Engineer: What is the target?

Analyst: A haloacid dehalogenase from Alkalispirochaeta, possibly just one domain of it. The site spans several helices and loops, mixing aromatic side chains with charged ones.

Engineer: The target sequence is: MRGAVAIFDIDSTIMDTAPRNFRILREVAREYPVIAPAVEQLSVGDMGWNILDALETRMALPESLTRDISRFWSERFFTNHYALEDAPYQGVAEILWWIQREGGLLVYLTGRDEPGMAEGTRESFLRANLPAGEGTRFILKPDFETPDLVFKRRALEDIACLGTVWIAVENEPVNANLFARTFPDARVLLIDTITSPNPEIPDPEVIRFCRYGPD

The starting binder is this nanobody: QVQLVESGGGLVQPGGSLRLSCAASGFTVSSYVMGWFRQDPGKEREFVAALSAEGDRTAYADSVKGRFTISRDNAKNTLYLQMNNPKPEDTAVYYCARLFGPRFTLSGSWYIYWGQGTQVTVSS

How do they meet?

Analyst: Mainly through the binder's CDR3 loop, with help from CDR1, CDR2 and the framework. Numbering runs sequentially along each chain and follows no antibody scheme. All structures and binding verdicts here are computed, not measured. Each variant is compared with the incumbent, the best design so far.

Engineer: Does replacing leucine 106 with glutamine, in CDR3, gain or lose affinity?

Analyst: It loses predicted affinity, so the starting design stays. Leu106 rests against the target's Glu145 and Pro147, and its backbone hydrogen-bonds to that of Glu145. The variant has no reliable pose, but a polar amide is plausibly a poor partner for the proline ring.

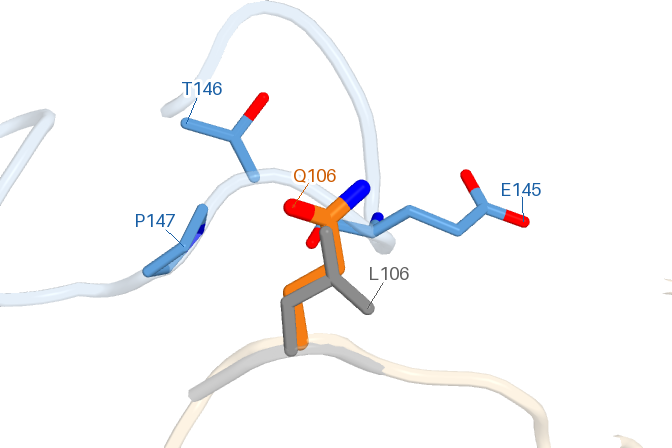
Leucine 106 to glutamine near target Glu145, Thr146 and Pro147, with the old side chain gray, the new one orange and target residues blue. In every panel, a dashed line is a polar contact in that particular model; the text counts only contacts that most of the models share.

Engineer: Does phenylalanine 100 to alanine, also in CDR3, improve recognition?

Analyst: No, predicted recognition worsens, and Phe100 stays. Its ring lies against the target's Trp49, Asn50, Leu52 and Trp73. With alanine, the binder cannot be placed with confidence, probably because a methyl group covers too little of that largely hydrophobic patch.

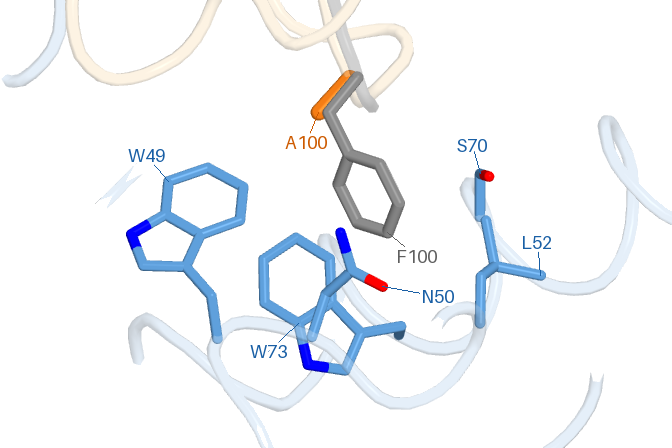
Phenylalanine 100 to alanine beside target Trp49, Asn50, Leu52 and Trp73.

Engineer: Does serine 109 to tyrosine, further along CDR3, make a better or worse binder?

Analyst: A far better one in the prediction, and it becomes the incumbent. Serine only grazes the target. Tyrosine packs against the target's Trp49, Glu172 and Ser196 and hydrogen-bonds to the first two. Filling that space with a polar-tipped ring apparently outweighs some contacts lost between binder Ser107 and target Asp148.

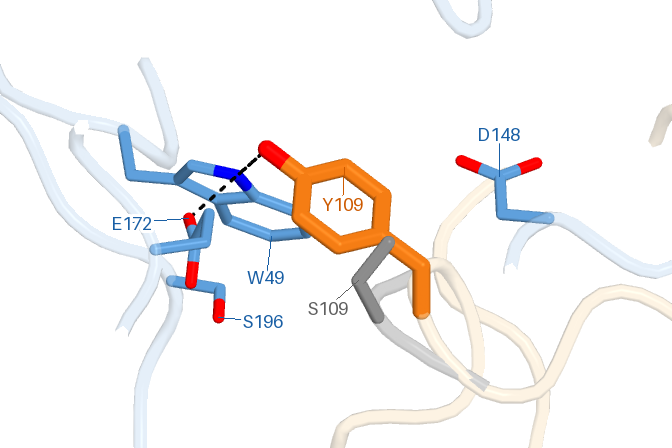
Serine 109 to tyrosine among target Trp49, Asp148, Glu172 and Ser196.

Engineer: Does threonine 105 to isoleucine, in the same loop, strengthen or weaken the complex?

Analyst: It strengthens the modelled complex and is carried forward. Threonine touches the target's Phe144 and hydrogen-bonds to its backbone. Isoleucine gives up that bond but contacts both Phe144 and Phe78, suggesting that this aromatic pair prefers hydrocarbon. Other contacts shift too: binder Arg45 and Arg103 gain hydrogen bonds to target Glu200 and Ser74, while binder Phe100 loses some packing.

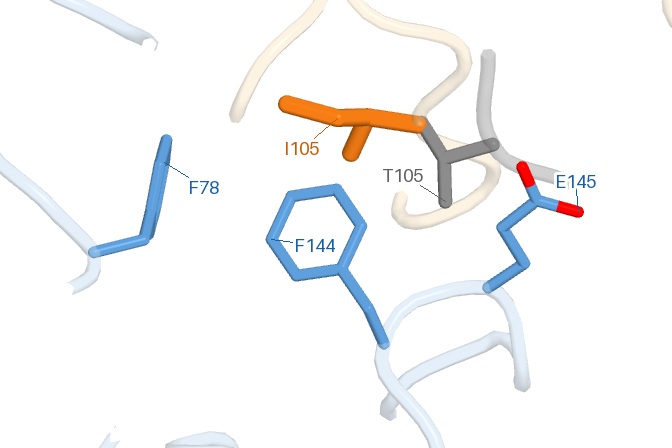
Threonine 105 to isoleucine near target Phe78, Phe144 and Glu145.

Engineer: What happens to binding with glycine 108 to glutamate, in CDR3?

Analyst: Predicted binding is roughly unchanged, so the incumbent stands. Glycine makes no consistent contact, and glutamate just brushes the target's Val174. The binder's Tyr109 trades contacts with target Asp148 and Ser196 for Val174 and Asn175, and binder Arg45 loses its bond to target Glu200. The gains and losses seem to cancel.

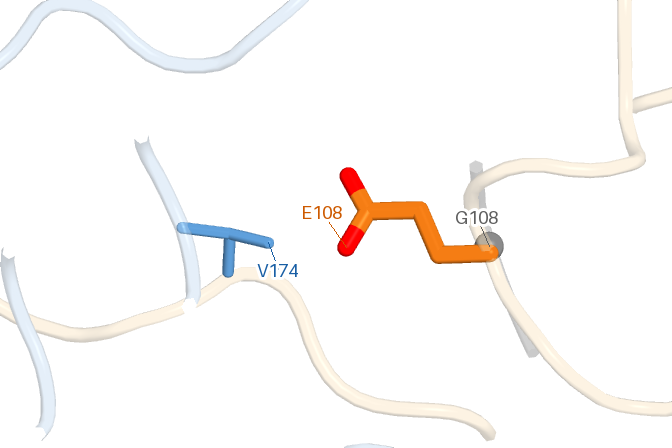
Glycine 108 to glutamate beside target Val174.

Engineer: Is binding impaired by proline 102 to glycine, in CDR3?

Analyst: No, it is predicted to improve, and this is the new incumbent. Proline leans on the target's Arg71, whereas glycine makes a backbone hydrogen bond to Ser74. Binder Ser31 now bonds to Arg71, and binder Phe100 regains target Asn50 and Leu52, though binder Arg103 loses its bond to Ser74. Removing the proline ring frees a backbone NH and adds flexibility, which may let the loop settle against this helix.

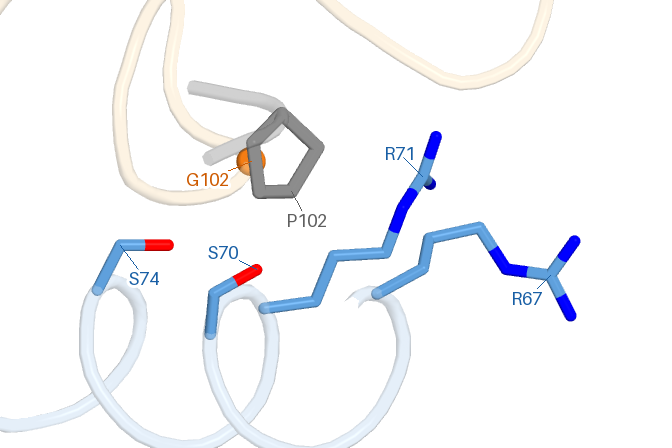
Proline 102 to glycine near target Arg67, Ser70, Arg71 and Ser74.

Engineer: Does the neighboring replacement, glycine 101 to threonine, gain or lose affinity?

Analyst: It loses a great deal of predicted affinity, so Gly101 stays. Glycine sits lightly against the target's helix from Ser70 to Ser74. Threonine adds hydrogen bonds to Ser70 and Ser74 and packs against Trp73. However, binder Ser31, Tyr32 and Phe100 lose contacts with target Arg71, Arg67 and Ser70, respectively. The added side chain may act as a wedge, gaining local contacts while displacing its neighbors.

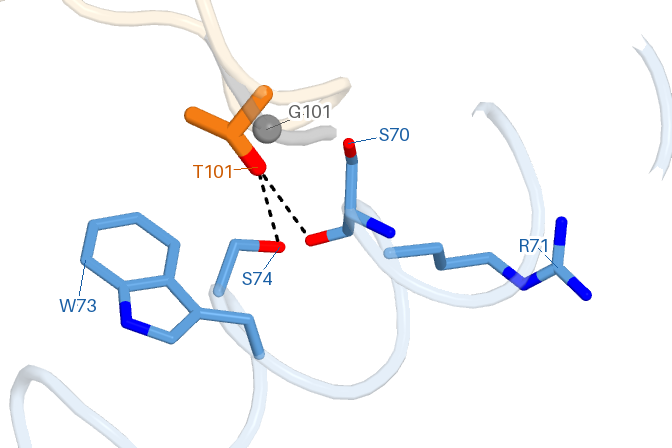
Glycine 101 to threonine against target Ser70, Arg71, Trp73 and Ser74.

Engineer: Does leucine 106 to tyrosine improve recognition?

Analyst: No, modelled recognition is far worse, and leucine stays. Its packing on the target's Glu145 and Pro147 gives way to a complex with no dependable pose. Tyrosine may be too long or too polar at its tip for this spot.

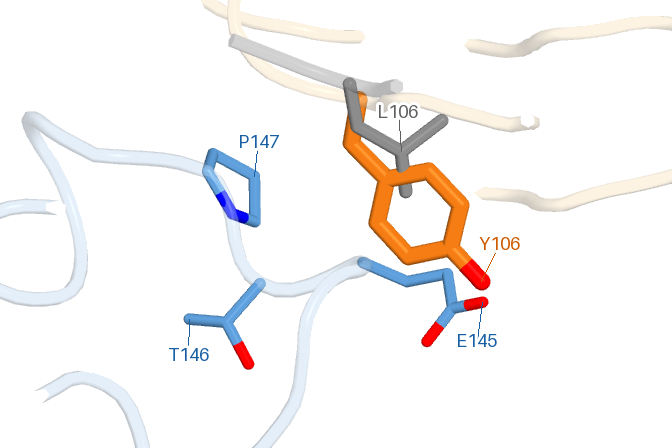
Leucine 106 to tyrosine near target Glu145, Thr146 and Pro147.

Engineer: Is the binder better or worse with phenylalanine 27 to tyrosine, in CDR1?

Analyst: Neither; it is predicted to be comparable, and the incumbent holds. Both rings rest on the target's Glu63, and the added hydroxyl finds no evident partner.

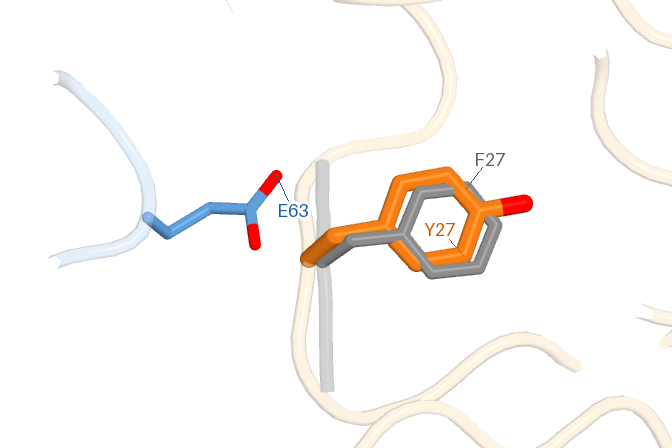
Phenylalanine 27 to tyrosine beside target Glu63.

Engineer: Do phenylalanine 27 to leucine, glycine 101 to serine and tyrosine 109 to tryptophan together strengthen or weaken the complex?

Analyst: They greatly weaken it in the prediction, and none is kept. In the incumbent, Phe27 touches target Glu63, Gly101 sits by the helix, and Tyr109 now hydrogen-bonds to target Asp148. The variant has no trustworthy pose. Crowding at 101 or losing the hydroxyl at 109 could matter, but the effects cannot be separated.

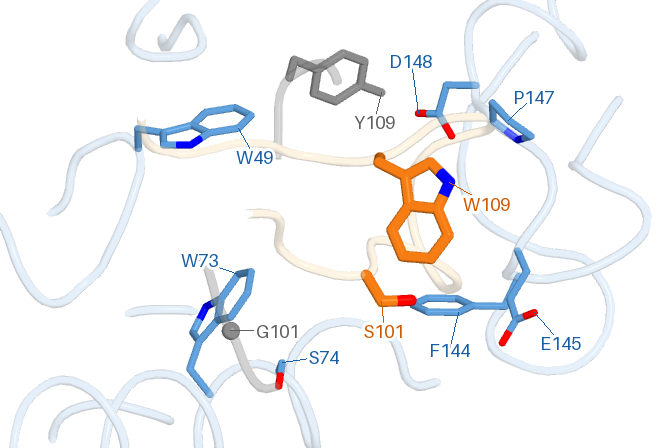
Tyrosine 109 to tryptophan and glycine 101 to serine, laid onto the earlier pose, near target Trp49, Trp73, Ser74 and Asp148.

Engineer: What happens with serine 31 to threonine in CDR1, plus leucine 106 to phenylalanine and tyrosine 109 to threonine?

Analyst: Predicted binding gets much weaker, so the incumbent remains. Position 31 exchanges its backbone bond to target Arg71 for packing on Arg67. Phe106 touches the same target residues as leucine, while Thr109 hardly reaches the target and loses the bond to Asp148. That fits the earlier benefit of tyrosine over serine, though no single replacement can be blamed.

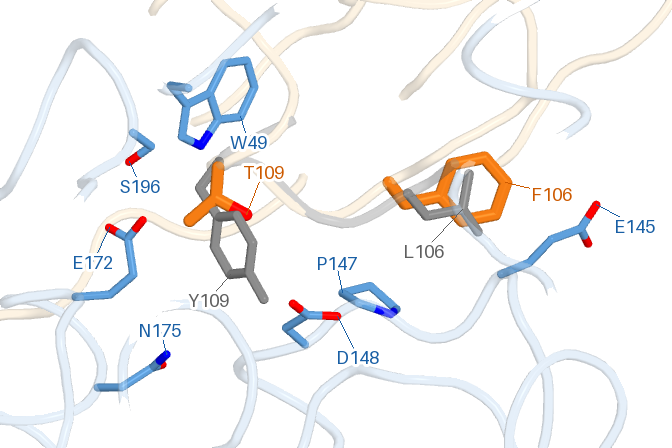
Tyrosine 109 to threonine and leucine 106 to phenylalanine near target Trp49, Glu145, Pro147 and Asp148.

Engineer: Is binding impaired by phenylalanine 104 to leucine, serine 107 to threonine and tryptophan 110 to tyrosine, all in CDR3?

Analyst: No, the prediction has it enhanced, and all three join the incumbent. Leu104 still packs on the target's Glu145, and Thr107 keeps the hydrogen bonds to Asp148. Tyr110 retains target Trp49, Trp73 and Phe78 but drops Phe77, and binder Tyr109 picks up target Val174. Such similar contacts do not clearly explain the gain, so the credit belongs to the set.

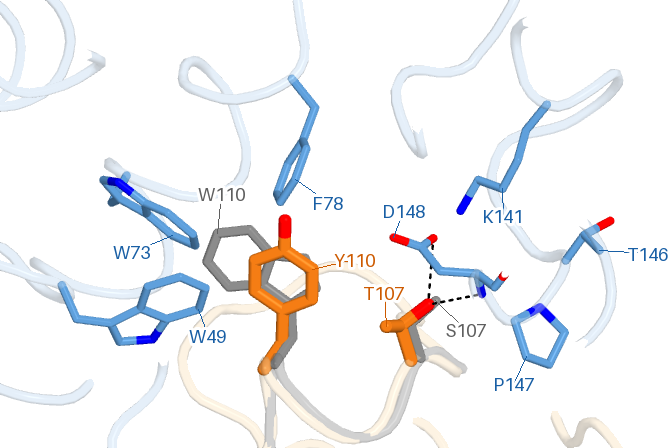
Tryptophan 110 to tyrosine and serine 107 to threonine near target Trp49, Trp73, Phe78 and Asp148.

Engineer: Does threonine 28 to histidine, in CDR1, gain or lose affinity?

Analyst: Neither, as modelled, so Thr28 stays. Its backbone bond to the target's Glu63 disappears, and histidine makes no lasting contact. Binder Trp114 also loses a hydrogen bond to target Asn198. Neither bond appears to count for much.

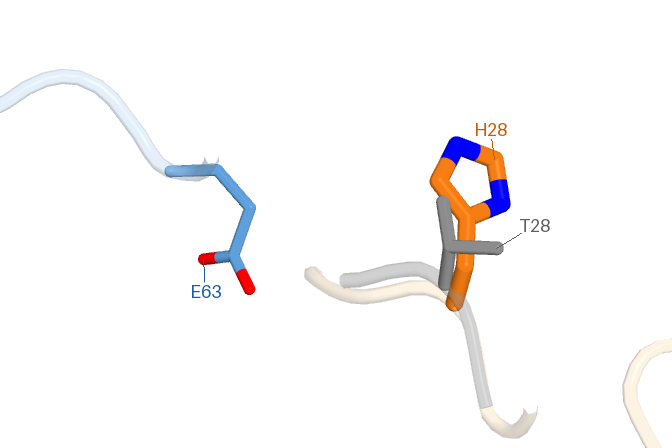
Threonine 28 to histidine near target Glu63.

Engineer: Does leucine 106 to glycine improve recognition?

Analyst: No, predicted recognition worsens sharply, and the incumbent is unchanged. Glycine has no side chain to lay on the target's Glu145 and Pro147, and no convincing pose emerges. Taken with glutamine and tyrosine, this suggests that both size and nonpolar character matter here.

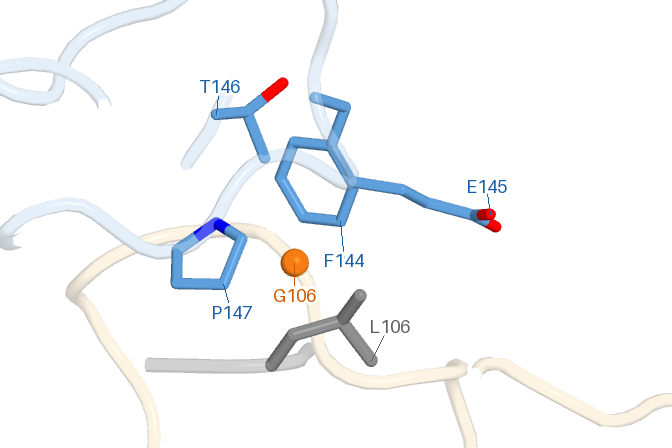
Leucine 106 to glycine, laid onto the earlier pose, near target Phe144, Glu145 and Pro147.

Engineer: Do threonine 28 to alanine, leucine 106 to glycine and tyrosine 109 to tryptophan make a better or worse binder?

Analyst: A far worse one by prediction, and all are set aside. The pose is too uncertain to show what becomes of the incumbent's contacts with target Glu63, Pro147 and Asp148. Gly106 is very damaging by itself, so this says little about the other two replacements.

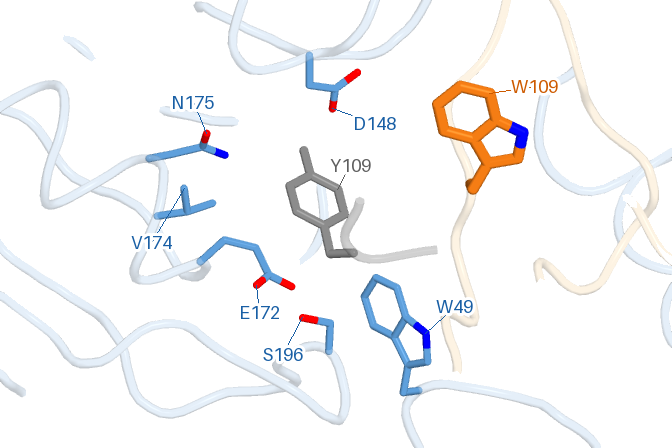
Tyrosine 109 to tryptophan, laid onto the earlier pose, among target Trp49, Asp148, Glu172 and Val174.

Engineer: Does threonine 28 to tyrosine strengthen or weaken the complex?

Analyst: The computed complex does about as well as before, and threonine is retained. Like histidine, tyrosine loses the backbone bond to target Glu63 and forms no stable contact, suggesting a tolerant position at the interface's edge.

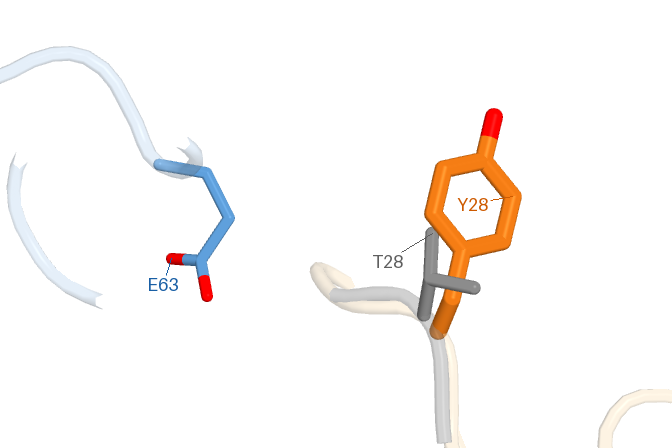
Threonine 28 to tyrosine near target Glu63.

Engineer: What happens to binding with glycine 101 to valine?

Analyst: It is expected to get much weaker, so glycine stays. Where glycine fits beside the target's Ser70, Arg71, Trp73 and Ser74, valine yields no reliable pose. Polar threonine and nonpolar valine both fare badly, which points to limited room or a backbone shape that needs glycine.

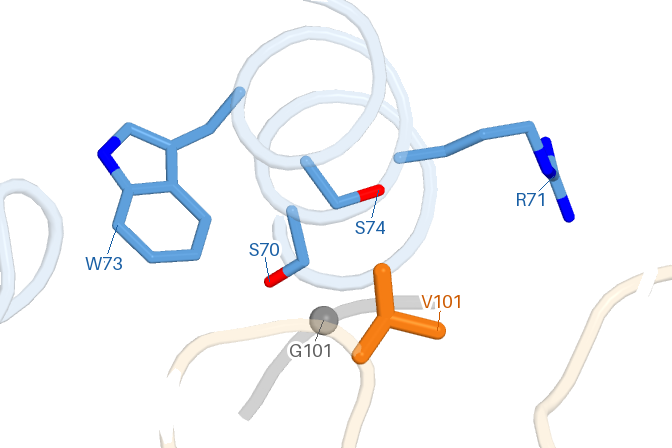
Glycine 101 to valine beside target Ser70, Arg71, Trp73 and Ser74.

Engineer: Which design is best overall?

Analyst: The one carrying Gly102, Leu104, Ile105, Thr107, Tyr109 and Tyr110. It is predicted to bind far better than the start, with a confidently modelled interface. Its sequence is: QVQLVESGGGLVQPGGSLRLSCAASGFTVSSYVMGWFRQDPGKEREFVAALSAEGDRTAYADSVKGRFTISRDNAKNTLYLQMNNPKPEDTAVYYCARLFGGRLILTGYYYIYWGQGTQVTVSS

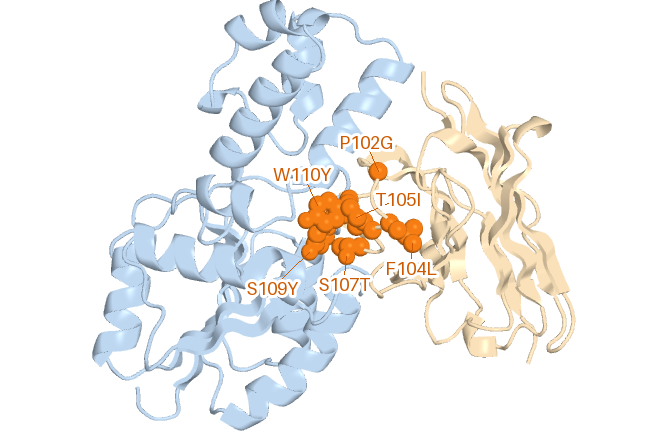
The whole final complex, with the target pale blue, the binder pale orange and side chains that differ from the start as orange spheres.

Engineer: What does this target want from a binder?

Analyst: The predictions favor a CDR3 that covers hydrophobic patches with well-sized side chains. That means phenylalanine at 100 against target Leu52 and Trp73, isoleucine at 105 against Phe78 and Phe144, and leucine at 106 against Glu145 and Pro147. Tyrosine at 109, reaching target Trp49, Asp148 and Glu172, brings the largest predicted gain. Glycines at 101 and 102 suit the helix around target Ser74, and Leu104, Thr107 and Tyr110 are favored as a group.

Outside CDR3, the model has salt bridges from binder Glu44 to target Arg153 and Arg181, Glu54 to Arg71, and Arg57 to Glu145, though no variant tests them. Binder positions 27, 28 and 108 tolerate the single replacements tried, without benefit. The predictions argue against shrinking 100 to alanine, adding a branched side chain at 101, or putting glutamine, tyrosine or glycine at 106.